# A nanobody against the helical face of a Listeria MmcQ/YjbR protein

A glutamate at the end of a helix stood out at this site, its acidic side chain sitting directly beside an exposed isoleucine. It belonged to the target, an MmcQ/YjbR family DNA-binding protein from Listeria, against which a series of nanobody variants was ranked. Every structure here was modelled, and every verdict on binding was a prediction drawn from those models, not a measurement.

Target sequence: MNKYPAIHKAALQLKGTKHDYKAEWAADRYFVGKKMFAILGTNKEGRNILTVKVEPSQGEILRIENPAIIPGYHMNKSHWVSVLLDEEQNEEFLAKLLAHSYEQVLQKLPKYRREEIGDM

Starting nanobody: DVQLVESGGGLVQPGGSLRLSCAASGFTESNYAMGWFRQAPGKEREFIGAIGSSRSRTYYADSEQGRFTISRDNSKNTLYLQMNSLRPEDTAVYYCAKLGFVKTPGGPPSLEFYWGQGTLVTVSS

Numbering runs sequentially along each chain and follows no antibody scheme. The glutamate was target E65, met by binder Y32 and A33 from CDR1 and S53 from CDR2. Binder A33, R57 and Y59 gathered around its neighbour, target I64. In CDR3, L99, L111 and F113 covered the target helix from S57 to L62, while F101, P108 and P109 lay along another, around target K96 and A99.

Each candidate was made from, and compared with, the best design up to that point, called the reference.

## Around target E65 and the central helices

Carrying G52S, the binder formed a predicted interaction with the target that was stronger than the starting design's. This CDR2 position only grazed target I64 and E65, as either glycine or serine, so the contacts did not explain the gain. Serine may have steadied the loop while adding little bulk. The change was kept.

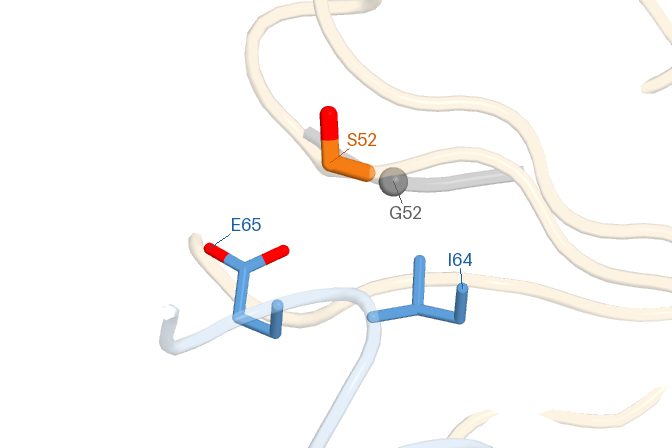
G52S beside target I64 and E65, with the old side chain in gray, the new one in orange and target residues in blue. In every panel, a dashed line is a polar contact in that particular model; the description keeps to bonds found in a majority of the models.

In the variant with L99W and F101Y, the binder's computed hold was far weaker. In the reference, L99 had rested against target Q58, I61 and L62, and F101 against target F93, K96 and L97. The candidate could not be placed reliably and was dropped. Crowding of these largely nonpolar patches was plausible, but neither change could be singled out.

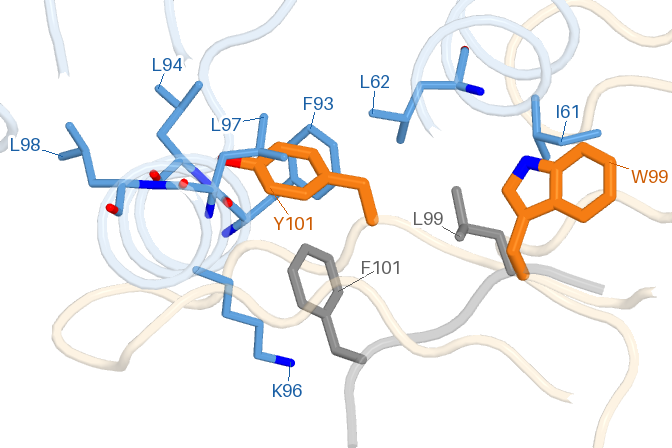
L99W and F101Y laid onto the reference pose, near target I61, L62, F93, K96 and L97.

With S53R and L111Y, the binder was expected to attach far less firmly. S53 had hydrogen-bonded to target E65 through backbone and side chain. L111 had fitted among target Q58, L62 and H100, its backbone bonding to Q58 and H100. Both replacements were larger and may have disrupted these close approaches, though no dependable pose emerged to show it. The reference stood.

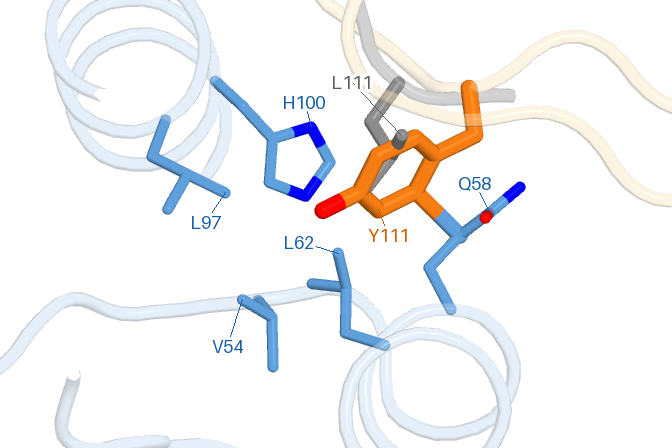
L111Y among target V54, Q58, L62, L97 and H100.

A33H alone gave a predicted interaction far weaker than the reference's and was rejected. The alanine had lain against target I64 and E65, with its backbone hydrogen-bonded to E65. The variant's pose was uncertain, but I suspect that an imidazole ring could not fit where a methyl group had sat so close.

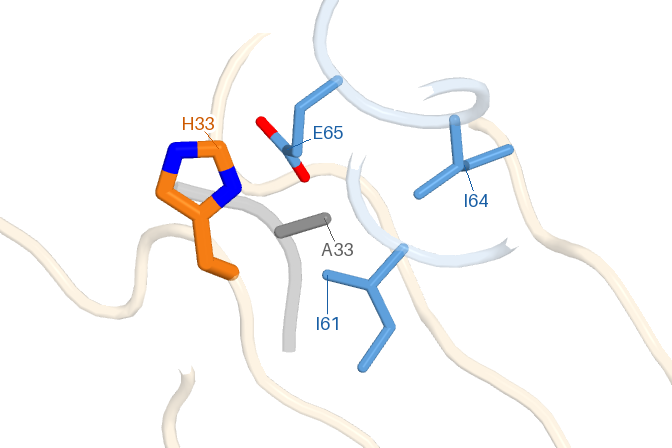
A33H next to target I61, I64 and E65.

In the candidate combining Y59F and F101A, the modelled hold was weaker. One change took the hydroxyl from a ring that leaned on target I64, and the other removed the ring covering target F93, K96 and L97. Lost nonpolar surface could have accounted for this, but with paired changes and no trustworthy pose, the cause stayed open. Neither was kept.

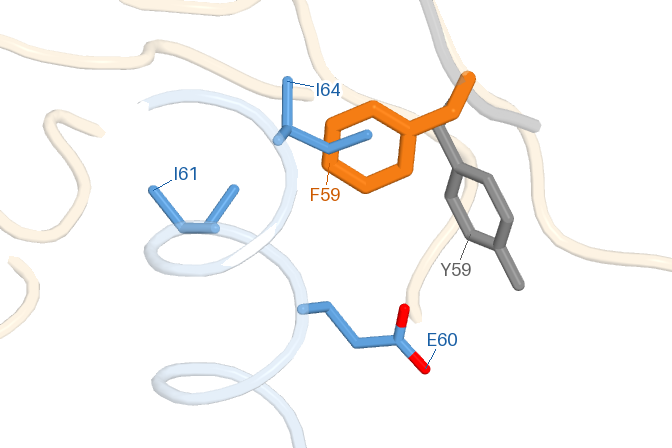
Y59F superimposed on the reference pose, with target E60, I61 and I64.

## The CDR3 tip and target E103

Carrying P108R, the binder was predicted to attach more firmly. Proline had touched target A99, whereas arginine reached farther, lying against target Y102 and forming salt bridges with E103 and D119. Binder P109 picked up the contact with target A99, while A33 lost its contact with target I64. A long, positive side chain apparently suited this acidic patch, and the candidate became the reference.

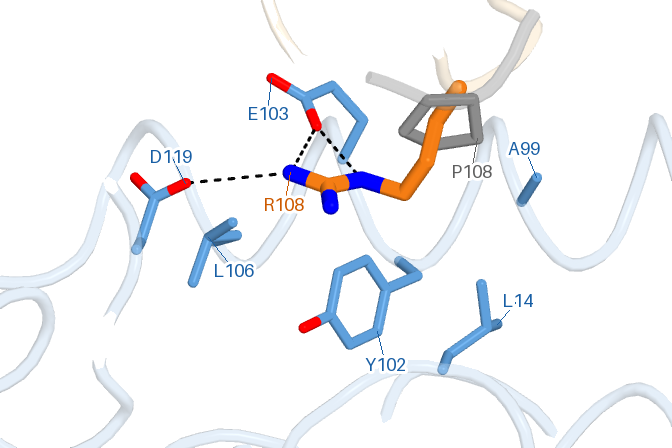
P108R with target A99, Y102, E103 and D119.

With G106R and R108Y together, the computed interaction was stronger than that of this new reference. Position 106, previously without a lasting contact, now formed a salt bridge to target E103 and leaned on target L106. Y108 gave up the arginine's salt bridges but settled against target L14, Y102 and E103, hydrogen-bonding to the backbone of K15. Binder T104 gained a hydrogen bond to target E103, and F101 lost touch with target L97. The pair seemed to divide the work between charge pairing and aromatic packing, and both went forward.

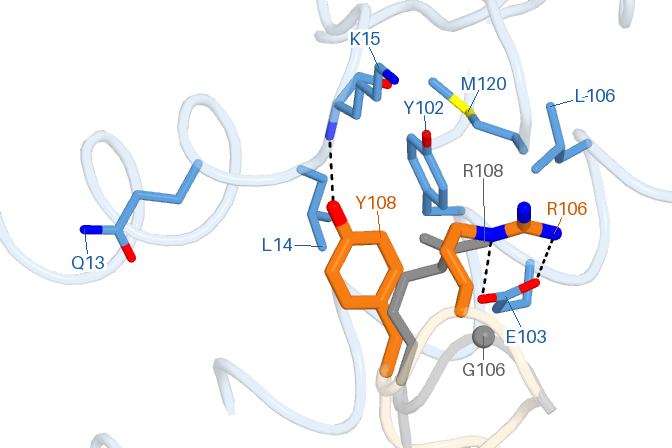
G106R and R108Y facing target L14, K15, Y102, E103 and L106.

## The two flanks of the interface

In the S56D variant, the predicted hold was essentially unchanged. Neither serine nor aspartate at this CDR2 position engaged the target consistently, so the added charge presumably had little to act on. The reference retained serine.

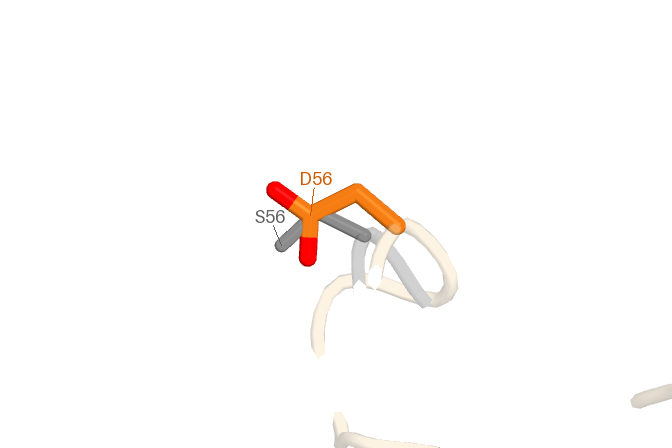
S56D, with no target residue near enough to be drawn.

Bearing A33E and F101Y, the binder was expected to attach far less firmly. E33 pressed against target I61, I64 and E65, putting like charges close together, and the alanine's backbone bond to E65 was gone. Y101 kept contact with target K96 but not F93. The whole pose shifted, and despite new contacts such as binder F37 with target I61, S53 lost its backbone bond to target E65. Repulsion and crowding at position 33 were likely contributors, though the tyrosine could have shared the blame. Both changes were discarded.

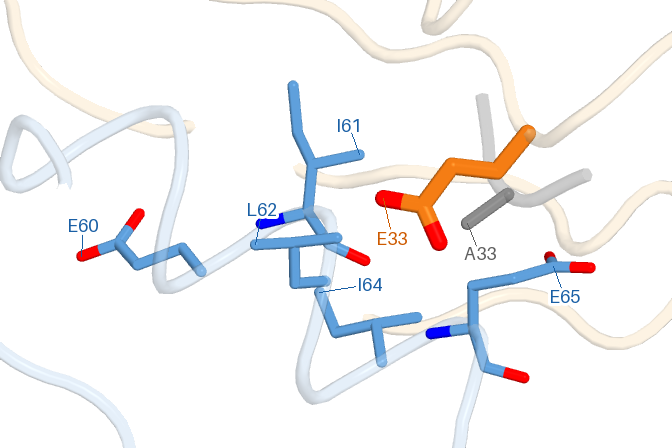
A33E against target E60, I61, L62, I64 and E65.

Y108A produced a modelled interaction far weaker than the reference's. Alanine still touched target E103 but could not reach L14, Y102 or the K15 backbone. Its neighbours suffered too, as binder T104 let go of target E103 and R106 came off target L106. Contacts gained by binder F101 and L111 did not compensate. The tyrosine, which was retained, appeared both to cover the target and to organise its own loop.

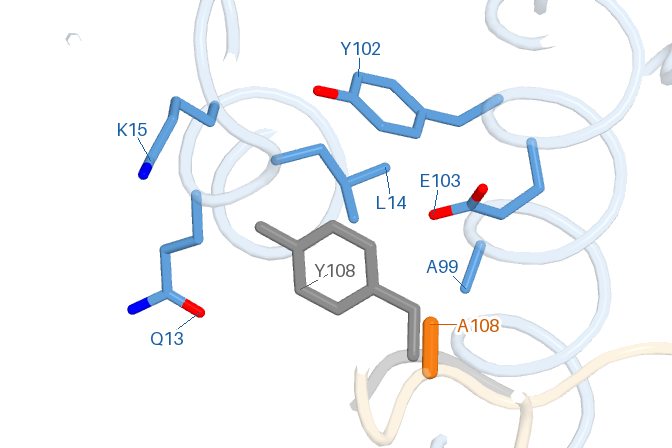
Y108A near target L14, K15, Y102 and E103.

In the R55G variant, the computed hold was stronger. Neither residue made a persistent contact, so the effect was probably indirect, perhaps through a CDR2 turn that glycine made easier. Binder F47 gained contact with target S57, and Y59 with target E60. Binder R57 exchanged a hydrogen bond to the target backbone at R63 for one at E65, while L111 lost target L62. G55 joined the reference.

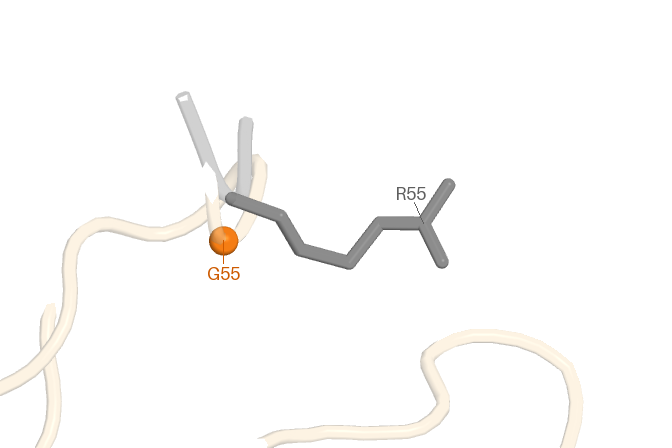
R55G, where no target residue lies close enough to show.

## Packing along the target helices

Carrying F101Q, the binder was predicted to attach less firmly. Glutamine kept contact with target K96 and hydrogen-bonded to it, but lost the phenylalanine's contact with target F93. Binder P109 also stopped packing against target K96 and A99. New hydrogen bonds, including those from binder S110 and E112 to target H100, seemingly could not repay the lost nonpolar contact. Phenylalanine stayed.

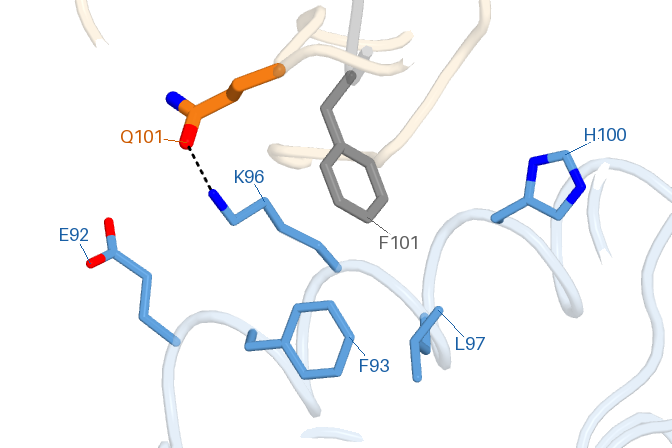
F101Q alongside target F93, K96, L97 and H100.

With R57W, the predicted interaction was weaker than that of the reference. Tryptophan still lay against target I64 but lacked the arginine's hydrogen bonds to the backbone of target I64 and E65. Carbonyls exposed at a helix end are natural partners for a guanidinium group, which may be why packing alone fell short. Arginine was kept.

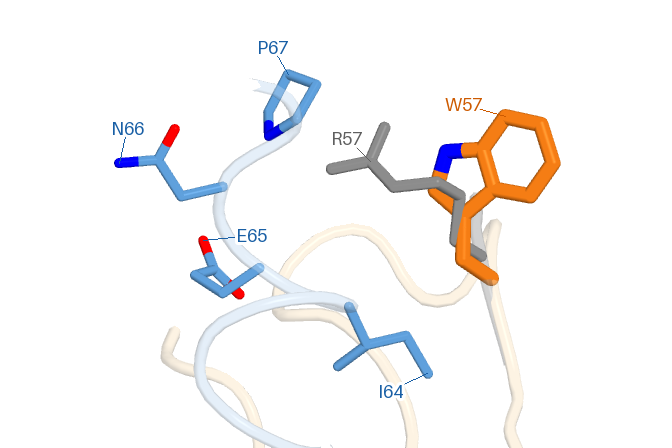
R57W by target I64, E65, N66 and P67.

In the variant with Y59A and L111Q, the modelled hold was far weaker. Y59 had rested on target E60, which alanine scarcely reached. Q111 preserved the backbone bonds to target Q58 and H100, but its packing moved from Q58 to L62, placing a polar amide against a hydrophobic residue. Binder F47 lost target I61, F101 lost target F93, and P109 lost its backbone bond to target H100. This widespread loosening could not be assigned to either change, and neither was adopted.

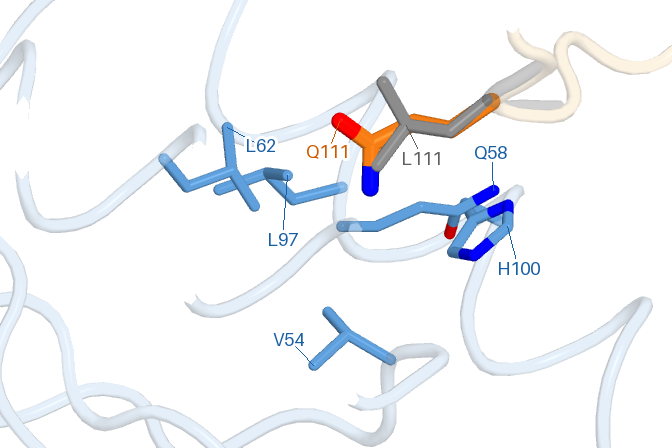
L111Q surrounded by target V54, Q58, L62, L97 and H100.

Given R57K and F113W, the binder was expected to attach far less firmly. Lysine kept the charge and the contact with target I64, but not the hydrogen bonds to the target backbone. W113 touched target S57 and I61 yet missed Q58, which phenylalanine had reached. Binder A33, F47 and L99 also shed contacts. Both changes looked conservative, but side-chain shape probably mattered at one or both sites. The reference remained as it was.

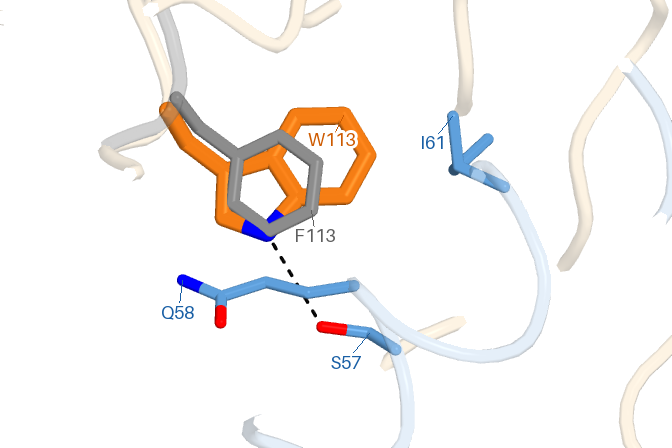
F113W over target S57, Q58 and I61.

## The base of CDR2 and the periphery

S52H gave a computed interaction weaker than the reference's. Serine by now lay against target I64, whereas histidine turned to target E65 and hydrogen-bonded to its backbone. Meanwhile binder R57 lost its own bond to that backbone, and F47 came away from target S57 and I61. The ring seemed to gain its contact at its neighbours' expense and was not kept.

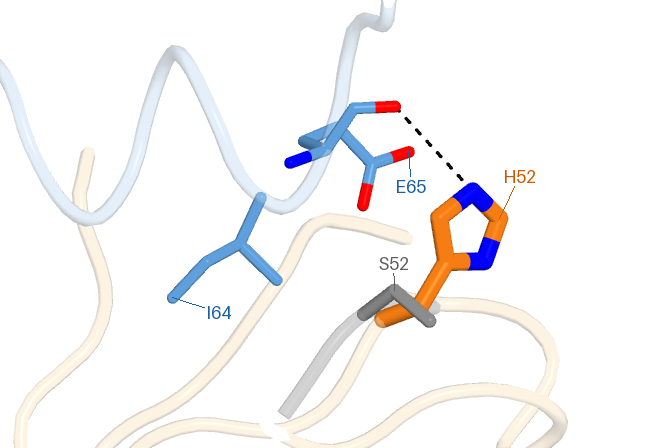
S52H next to target I64 and E65.

In the S52R variant, the predicted hold was also weaker. The new arginine lay on target I64 and bonded to its backbone, interactions that binder R57 now lost. Binder F47 again left target S57. As with histidine, a large residue here appeared to displace useful contacts, so serine remained.

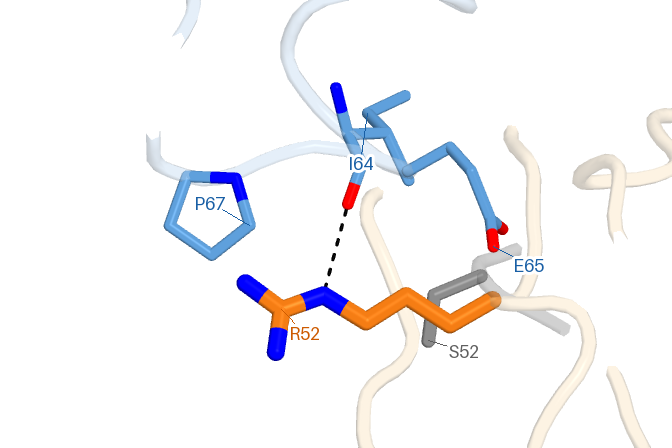
S52R with target I64, E65 and P67.

Carrying E29F and E112K, the binder was predicted to attach more firmly. Position 29 in CDR1 had no stable contact before or after, and position 112 in CDR3 merely brushed target Q58 in both forms. Binder A33 even lost its backbone bond to target E65, so the contacts offered no explanation. A more positive binder might have suited this acid-rich site, but neither change was tested alone. Both were kept.

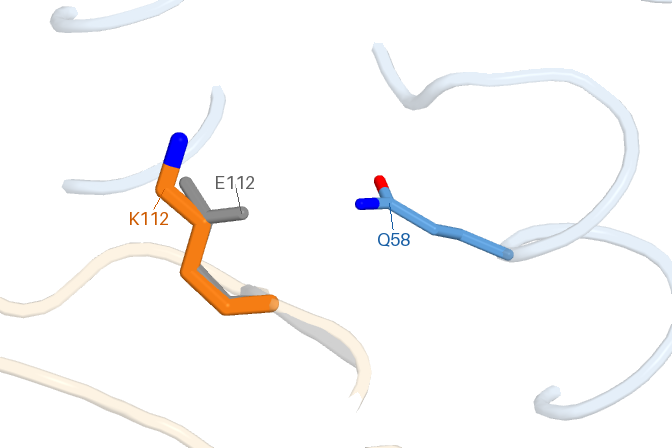
E112K near target Q58.

## The interface as a whole

That candidate was the best overall, with predicted binding far stronger than the start's and a confidently modelled interface. It differed from the start by E29F, G52S, R55G, G106R, P108Y and E112K.

Final nanobody: DVQLVESGGGLVQPGGSLRLSCAASGFTFSNYAMGWFRQAPGKEREFIGAISSSGSRTYYADSEQGRFTISRDNSKNTLYLQMNSLRPEDTAVYYCAKLGFVKTPRGYPSLKFYWGQGTLVTVSS

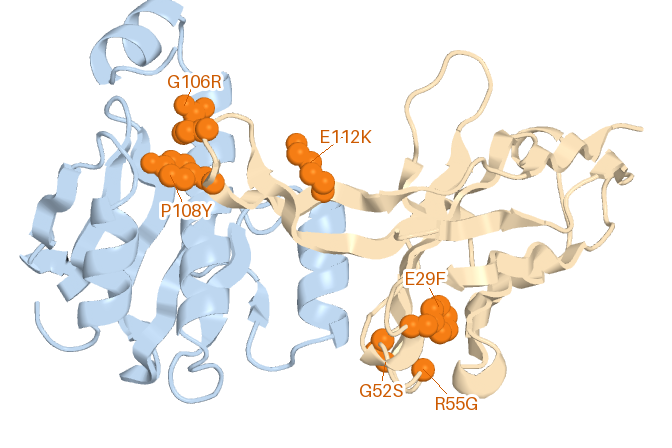
The final complex, with the target in pale blue, the binder in pale orange and the side chains that differ from the start as orange spheres.

Across the centre of the site, the predictions favored nonpolar side chains of the existing size: binder L99, L111 and F113 around target Q58 and I61, supported by framework F47, and F101 against target F93 and K96. Backbone hydrogen bonds from binder L111 and P109 tied this region to target H100. At the CDR3 tip, they favored tyrosine at 108, spanning target L14 and Y102, with arginine at 106 facing target E103 and D119. Around target I64 and E65, the preferred binder had small residues at 33 and 52, a hydrogen-bonding serine at 53, glycine at 55, and arginine at 57 to reach the target backbone, with Y59 nearby on target E60.

Single changes argued against bulk at binder positions 33 and 52, tryptophan at 57, a polar amide at 101 and truncation at 108. Paired changes warned, less specifically, against an acid facing target E65, larger residues at binder 53, 99, 111 and 113, glutamine at 111 and loss of the ring at 59. A new hydrogen bond was generally a poor trade in these predictions when it cost existing packing or displaced a neighbour's bond.